Scientist: What stands out on this bacterial ferredoxin is an aspartate in a loop, with a histidine just before it and a methionine just after. I want to know what an antibody Fv needs to hold that spot. Residues are numbered sequentially along each chain, and HC and LC are the binder's heavy and light chains.
Target, ferredoxin: MSHHLTEAVKACITACDECATECGNCFTHMVGKESSNDCPACCIECAAMCRMCADAMARNSPFQKEICALCAKICDWCAEQCDAHDMDHCKRCAEACRRCAEACRSMGG
Starting binder, HC then LC: VH: QVQLVQSGAEVKKPGASVKVSCKASGYDFTKFNLHWVRQAPGQGLEWMGRINPKSGYAKYAPRLQDRVTMTRDTSTSTVYMELSSLRSEDTAVYYCASFGDFGDYWGQGTTVTVSS VL: DVVMTQSPLSLPVTLGQPASISCKSSQSLLSYRGFTDLNWFQQRPGQSPRRLIYQVSNLEPGVPDRFSGSGSGTDFTLKISRVEAEDVGVYYCLQTLNNQYLFGQGTRLEIK

Colleague: That aspartate is Asp86. In the starting model, HC Phe32, Asn33, Asp101 and Phe102 gather around it. Beside them, HC Arg50 pairs with target Asp83, Lys54 with Asp88 and Lys59 with Glu80, so acids meet bases. The LC, mostly through CDR-L1, covers the target loop from Ser35 to Asp38 and reaches Ala41. Keep in mind that the structures and the changes in binding alike come from a prediction model; none of it is measured in a lab.

Scientist: The starting design is the template, then. If I introduce HC N52S in CDR-H2 together with LC D37W in CDR-L1, does binding go down?

Colleague: Yes, it is predicted to drop, so the template stays. HC Asn52 packs against target Lys91, and LC Asp37 against Ser36. In the variant neither new residue is placed reliably, so the contacts can't say why, or which edit matters more.

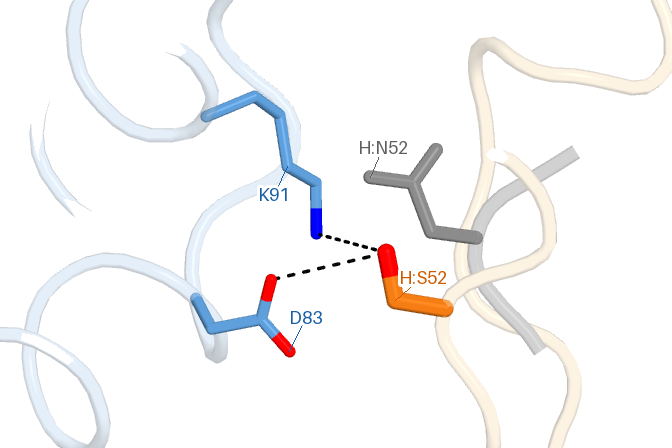
Close-up of HC N52S, with the old side chain in gray, the new one in orange, and target residues Asp83 and Lys91 in blue. Each close-up shows one of several predicted models, with close polar atoms joined by dashes; only those that persist from model to model count as bonds in the text.

Scientist: Could you say whether after HC R50Q, also in CDR-H2, the binder attaches to the target better than before?

Colleague: No, the prediction is about as before, and the template is unchanged. Arg50 makes a salt bridge with target Asp83; uncharged Gln50 hardly meets it. LC Asn99 shifts too, losing its hydrogen bond to the backbone of Glu80 and packing on Ala84. That one salt bridge may carry little weight in this model.

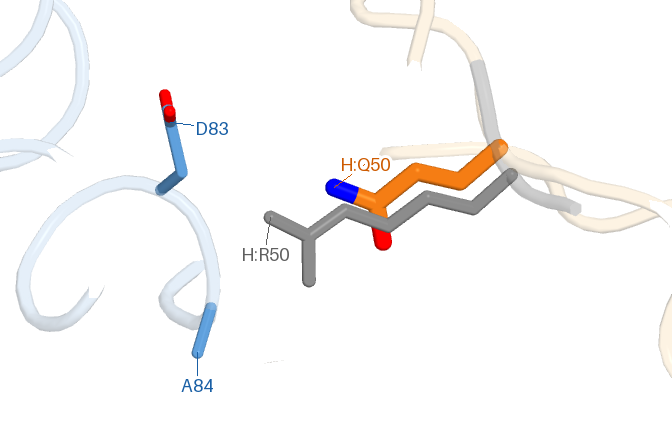
Close-up of HC R50Q, with target residues Asp83 and Ala84 drawn.

Scientist: How would binding shift if the binder took on HC F102W, in CDR-H3?

Colleague: It would probably weaken, so Phe102 stays. Phe102 packs on target Asp86 and Met87. Trp is aromatic as well but bulkier, and the model no longer settles on a position for it. Size may be the problem, though there are no contacts to confirm that.

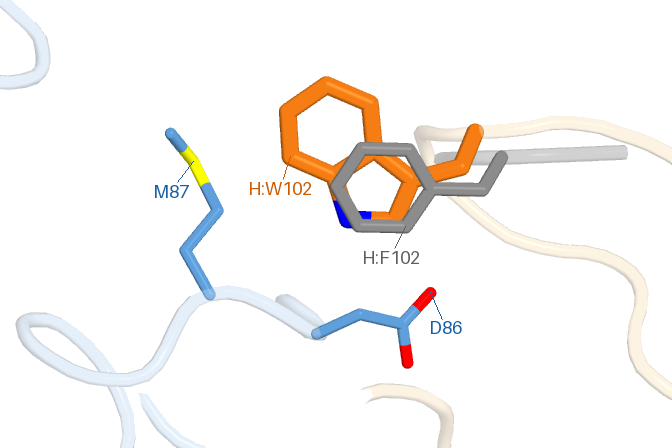
Close-up of HC F102W, with target residues Asp86 and Met87 drawn.

Scientist: Where does the variant with HC R50V and HC D101N land relative to the template?

Colleague: Below it, by prediction, and neither edit is kept. Arg50 has its salt bridge with target Asp83. Asp101, in CDR-H3, hydrogen-bonds to His85 and to the backbone of Asp86, despite the like charge of Asp86 close by. Both edits remove a charge, but neither new side chain is modelled with confidence, so the loss can't be assigned to one of them.

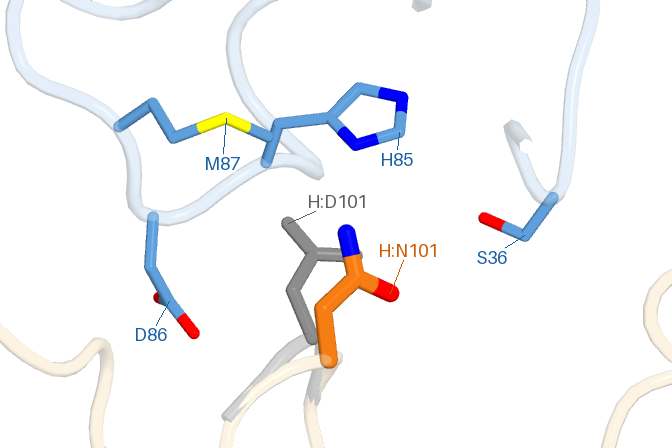
Close-up of HC D101N, laid onto the earlier design's pose, with target residues Ser36, His85, Asp86 and Met87 drawn.

Scientist: Over to CDR-L1. If I introduce LC Y32R and LC R33N together, does binding go down?

Colleague: No, it is predicted to go up, and both edits join the template. Tyr32 and Arg33 each bond through their own backbone to target Asp38, and they pack around Ala41, with Arg33 also on Pro40. Afterwards Arg32 still packs on Ala41, while the Asn33 side chain hydrogen-bonds to the backbone of Asn37 and Cys39. Across the interface, HC Asn52 gains a hydrogen bond to Asp83, and Arg50 moves its packing from Asp83 to Ala84. A small polar residue at 33 may suit the exposed backbone there, but the two edits can't be separated.

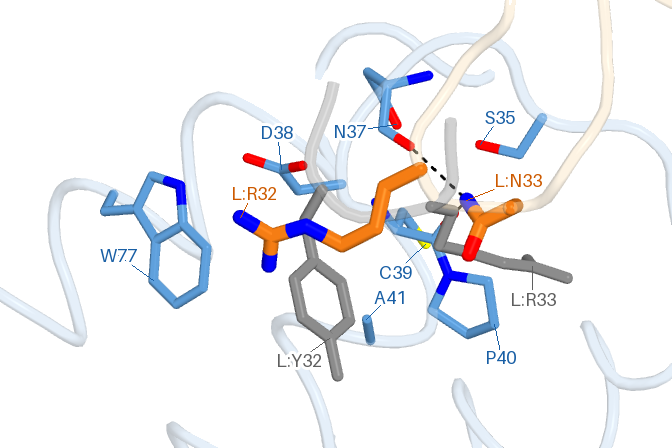
Close-up of LC Y32R and LC R33N, with target residues Ser35, Asn37, Asp38, Cys39, Pro40, Ala41 and Trp77 drawn.

Scientist: Now four edits at once: HC K31D in CDR-H1, HC R50L and K54N in CDR-H2, and LC N98Q in CDR-L3. Does this binder attach better than before?

Colleague: No, it is expected to attach less well, and the template stands. There are gains: Asp31 forms a salt bridge with target Lys91, Asn54 reaches Lys91 and Glu95, and Gln98 adds a hydrogen bond to Asp38. But Leu50 loses Arg50's packing on Ala84, HC Asn33 loses its hydrogen bond to Lys91, and Asn52 no longer packs on Asp83 or Lys91. The new contacts may come at the expense of older ones; no single edit can be blamed.

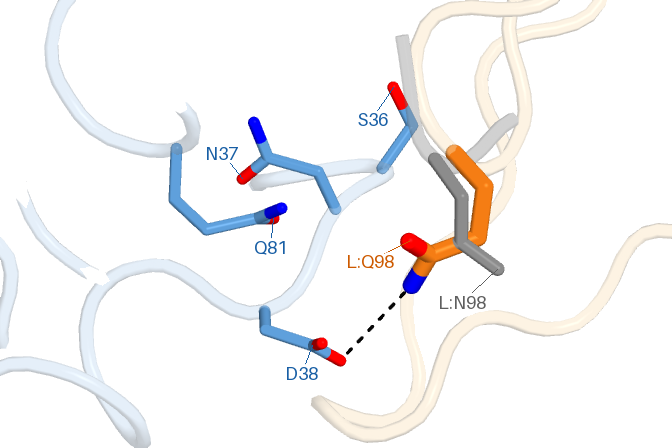
Close-up of LC N98Q, with target residues Ser36, Asn37, Asp38 and Gln81 drawn.

Scientist: How would binding shift with HC F32R, S55K, G100K and D101R, which put four positive charges on the HC?

Colleague: It would probably weaken a great deal, so none is carried forward. In the template, Phe32 packs on target Asp86, and Asp101 hydrogen-bonds to that residue's backbone. Ser55 and Gly100 make only marginal contact. More positive charge near an acidic patch sounds attractive, yet none of the four new side chains finds a dependable place, and the contacts don't show why.

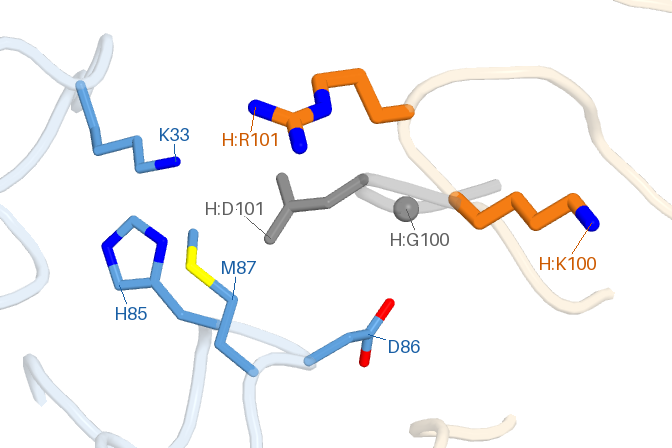
Close-up of HC G100K and HC D101R, laid onto the earlier design's pose, with target residues Lys33, His85, Asp86 and Met87 drawn.

Scientist: Where does the variant with HC F32L, HC D101E, LC F35Y and LC N99A land relative to the template?

Colleague: Above it, in the prediction, and all four edits are kept. Leu32 still packs on target Asp86. Glu101 keeps the bond to the Asp86 backbone, and adds a hydrogen bond to His85 and packing on His85 and Met87. In the LC, Tyr35 holds Lys33 and Glu34 and adds Ser35, while Ala99 gives up Asn99's hydrogen bonds to Asn37 and the Glu80 backbone. Glu's extra length may help it reach His85, but the gain belongs to the set.

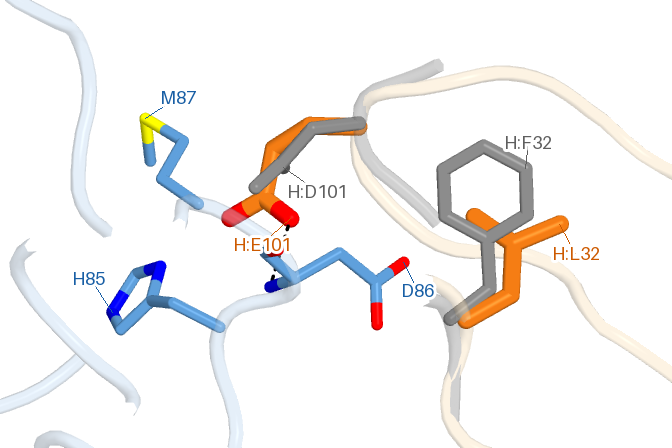
Close-up of HC F32L and HC D101E, with target residues His85, Asp86 and Met87 drawn.

Scientist: If I introduce HC N33Y in CDR-H1 and LC L97R in CDR-L3, does binding go down?

Colleague: Yes, a large drop is predicted, and both edits are left out. HC Asn33 hydrogen-bonds to target Lys91 and to the backbone of Asp83, and its own backbone bonds to Asp86. Leu97 only brushes Ser36. Tyr33 is much larger than Asn, which may not fit such a busy spot, but neither new residue is placed clearly and the edits came together.

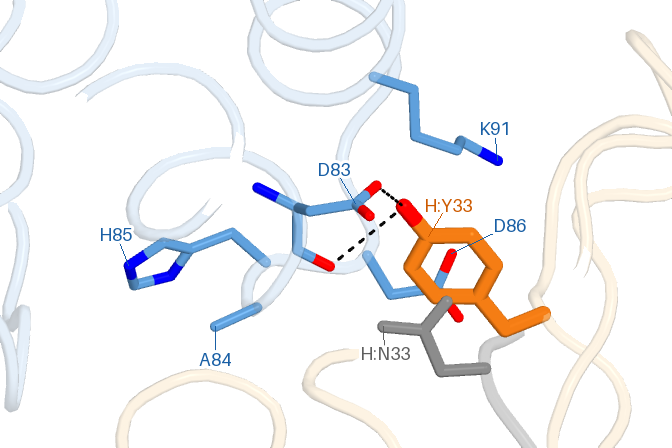
Close-up of HC N33Y, with target residues Asp83, Ala84, His85, Asp86 and Lys91 drawn.

Scientist: After HC E101H and LC Y35H, does the binder attach to the target better than before?

Colleague: No, it is predicted to attach far less well, so Glu101 and Tyr35 remain. HC His101 loses the hydrogen bonds to target His85 and the Asp86 backbone, and is left with a glancing contact on Asp86. LC His35 keeps Glu34 and Ser35 but loses Lys33. The emptier contact list at HC 101 fits the weakening, without proving which edit causes it.

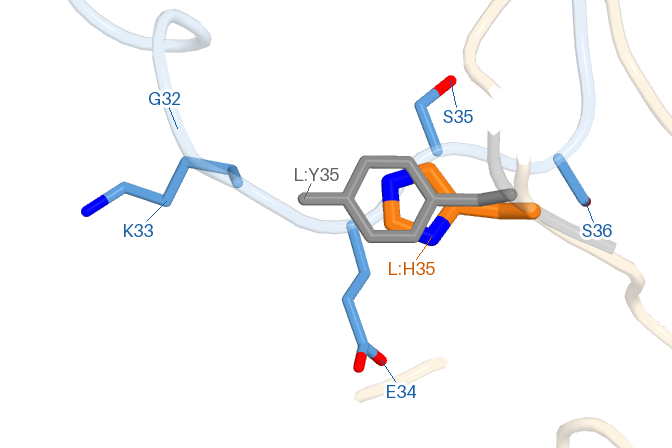
Close-up of LC Y35H, with target residues Gly32, Lys33, Glu34, Ser35 and Ser36 drawn.

Scientist: How would binding shift if the binder took on LC D37N alone?

Colleague: It would probably not shift, and the template keeps Asp37. Either residue packs on target Ser36. Nearby, Arg32 trades its salt bridge with Asp38 for a backbone hydrogen bond to the same residue, and Ser31 loses its contacts with Ser35 and Ser36 while Asn33 gains a bond to the Ala41 backbone. The charge at 37 seems to matter little here.

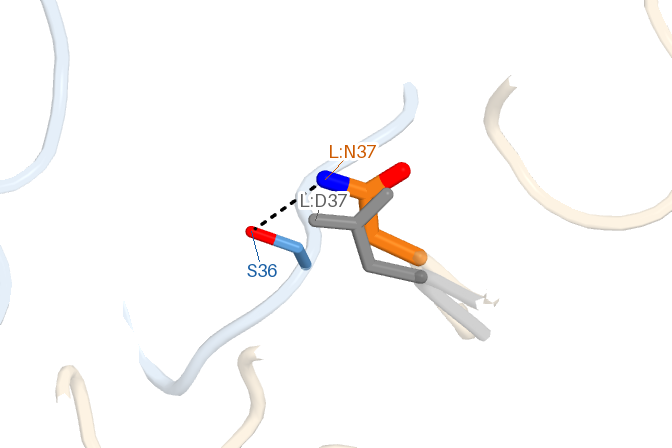
Close-up of LC D37N, with target residue Ser36 drawn.

Scientist: Where does the HC E101D variant, on its own, land relative to the template?

Colleague: Below it, by prediction, so Glu101 stays. Asp101 still bonds to target Asp86 but loses the hydrogen bond to His85 and the packing on His85 and Met87. Since both are acids, the shorter side chain is the likely reason. Some LC contacts with Ser35 and Lys33 also go.

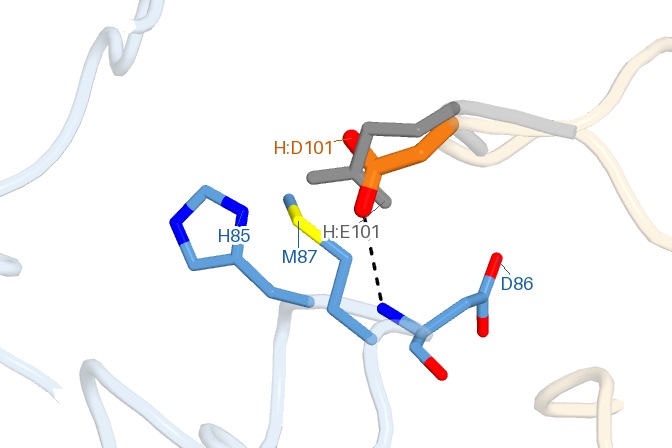
Close-up of HC E101D, with target residues His85, Asp86 and Met87 drawn.

Scientist: If I introduce HC F102Y, does binding go down?

Colleague: No, it is predicted to hold steady, and the template keeps Phe102. Tyr102 packs on target Asp86 and Met87 just as Phe102 does. The added hydroxyl brings no new contact, which may be why nothing changes.

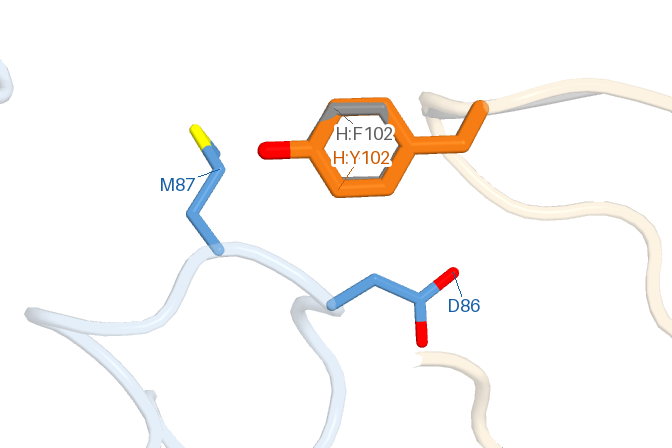
Close-up of HC F102Y, with target residues Asp86 and Met87 drawn.

Scientist: Could you say whether LC S31N, in CDR-L1, makes the binder attach better than before?

Colleague: Yes, better by prediction, and Asn31 enters the template. Ser31 hydrogen-bonds to the backbone of target Ser35 and packs on Ser36. Asn31 keeps that bond, adds one to the Asn37 backbone and packs on Asn37. Its neighbors gain as well: Arg32 packs on Trp77, and Asn33 bonds to the Asp38 backbone. A larger polar side chain probably reaches more of this loop.

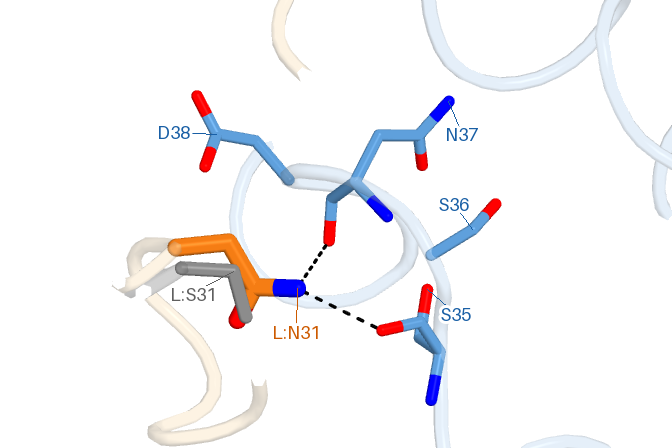
Close-up of LC S31N, with target residues Ser35, Ser36, Asn37 and Asp38 drawn.

Scientist: How would binding shift with HC L32Q and N52H plus LC R32Y and L97F?

Colleague: It would likely weaken severely, and all four edits are dropped. HC Leu32 packs on target Asp86, and Asn52 hydrogen-bonds to Asp83 and packs on Lys91. LC Arg32 holds Asp38 and Trp77, while Leu97 adds little. None of the replacements has a trustworthy position, so the cause stays open.

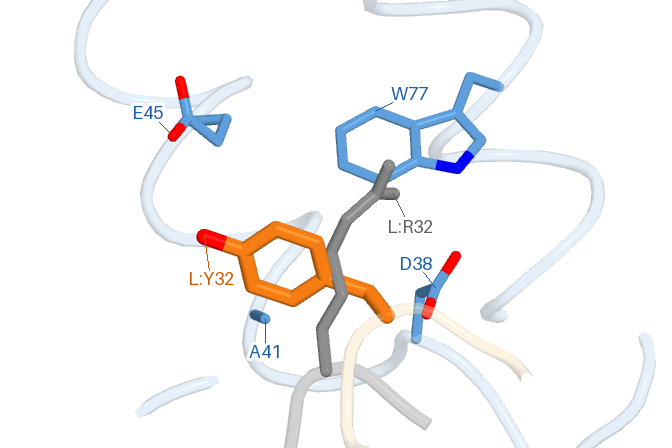
Close-up of LC R32Y, with target residues Asp38, Ala41, Glu45 and Trp77 drawn.

Scientist: Where does the LC Y35F variant land, with the starting residue put back?

Colleague: Above the template, in the prediction, so Phe35 returns. Both Tyr35 and Phe35 pack on target Lys33 and Glu34, so the contacts don't explain the gain. Tyr's hydroxyl makes no hydrogen bond in the model, so losing it may simply cost nothing.

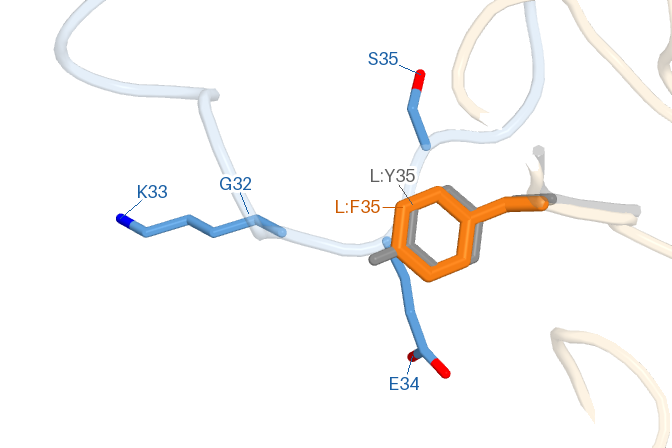
Close-up of LC Y35F, with target residues Gly32, Lys33, Glu34 and Ser35 drawn.

Scientist: If I introduce LC N33M, does binding go down?

Colleague: Yes, a drop is predicted, and Asn33 stays. Its side chain hydrogen-bonds to the backbone of target Asn37, Asp38, Cys39 and Ala41. Met33 packs widely, from Ser35 to Ala41, but being nonpolar it can't replace those bonds. HC Tyr57 also loses its contacts with Glu80.

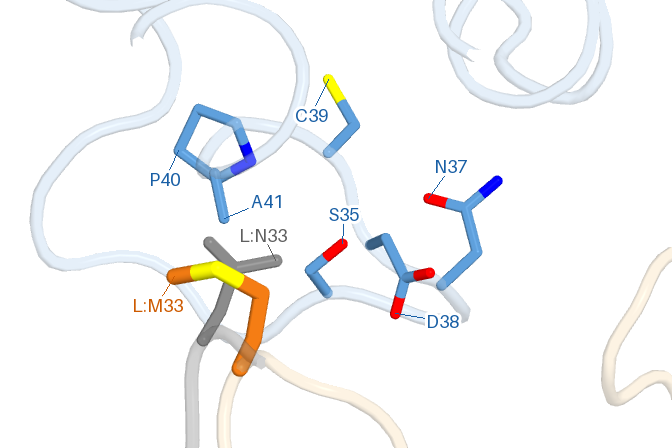
Close-up of LC N33M, with target residues Ser35, Asn37, Asp38, Cys39, Pro40 and Ala41 drawn.

Scientist: And with HC Y57W plus LC R32F, N33D and F35V, does the binder attach better?

Colleague: No, far less well by prediction, and the template is unchanged. HC Trp57 keeps target Arg98 but loses Glu80. LC Phe32 loses Arg32's salt bridge with Glu45 and its hold on Asp38, Asp33 loses all of Asn33's backbone bonds, and Val35 barely reaches the loop. So many polar contacts vanish that a large loss is unsurprising, but the shares can't be divided.

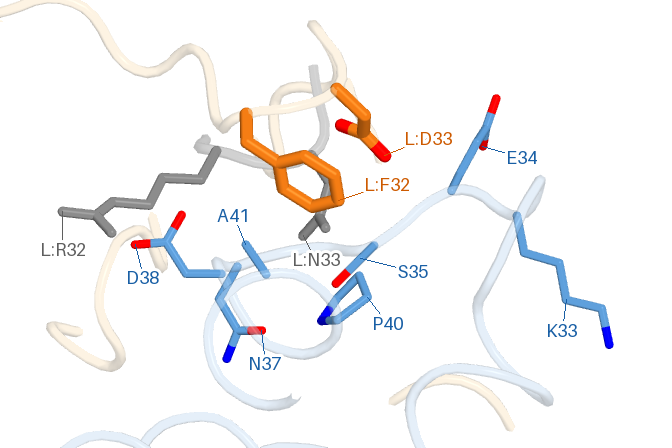
Close-up of LC R32F and LC N33D, with target residues Lys33, Glu34, Ser35, Asn37, Asp38, Pro40 and Ala41 drawn.

Scientist: So which design comes out on top?

Colleague: The template with LC Phe35 restored. It is predicted to bind far better than the starting design, from which it differs by HC F32L and D101E and LC S31N, Y32R, R33N and N99A.
Best design, HC then LC: VH: QVQLVQSGAEVKKPGASVKVSCKASGYDFTKLNLHWVRQAPGQGLEWMGRINPKSGYAKYAPRLQDRVTMTRDTSTSTVYMELSSLRSEDTAVYYCASFGEFGDYWGQGTTVTVSS VL: DVVMTQSPLSLPVTLGQPASISCKSSQSLLNRNGFTDLNWFQQRPGQSPRRLIYQVSNLEPGVPDRFSGSGSGTDFTLKISRVEAEDVGVYYCLQTLNAQYLFGQGTRLEIK

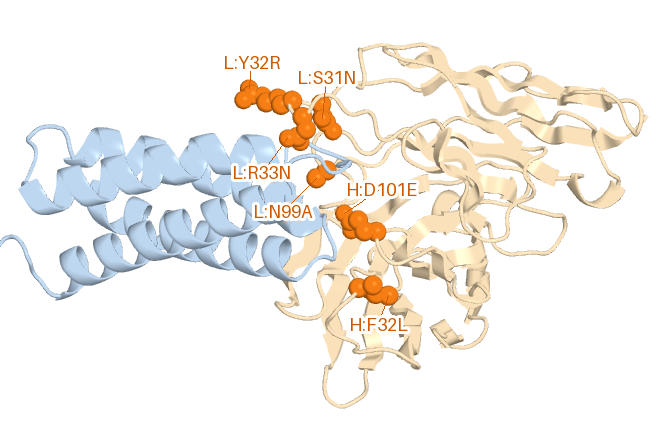
The whole final complex, with the target in pale blue, the binder in pale orange, and the side chains that differ from the start as orange spheres.

Scientist: What does this target want from a binder?

Colleague: Around Asp86, the predictions favor a long acid at HC 101, where Glu beats Asp on its own by reaching His85 and Met87. At HC 102 they favor a Phe or Tyr on Asp86 and Met87, and disfavor Trp. A nonpolar residue at HC 32 looks suitable, and Asn at HC 33 and 52 looks worth keeping, though those positions changed only alongside others. HC Lys54 and Lys59 pair with Asp88 and Glu80 in the best model; Lys59 is never varied, and Lys54 only in a group. HC Arg50 can become Gln at little predicted cost.

On the LC, the loop from Ser35 to Ala41 favors side chains that hydrogen-bond to its backbone: Asn at 31 over Ser, and Asn at 33 over Met, each shown alone. Arg at 32 fits the acids Asp38 and Glu45, but its edits always came with others. Phe at 35 edges out Tyr for reasons the contacts don't reveal, and 37 tolerates Asp or Asn.

What to avoid is trading those polar contacts for nonpolar bulk, or piling positive charge onto the HC because the site is acidic. The second warning rests on one group of edits, so hold it more loosely.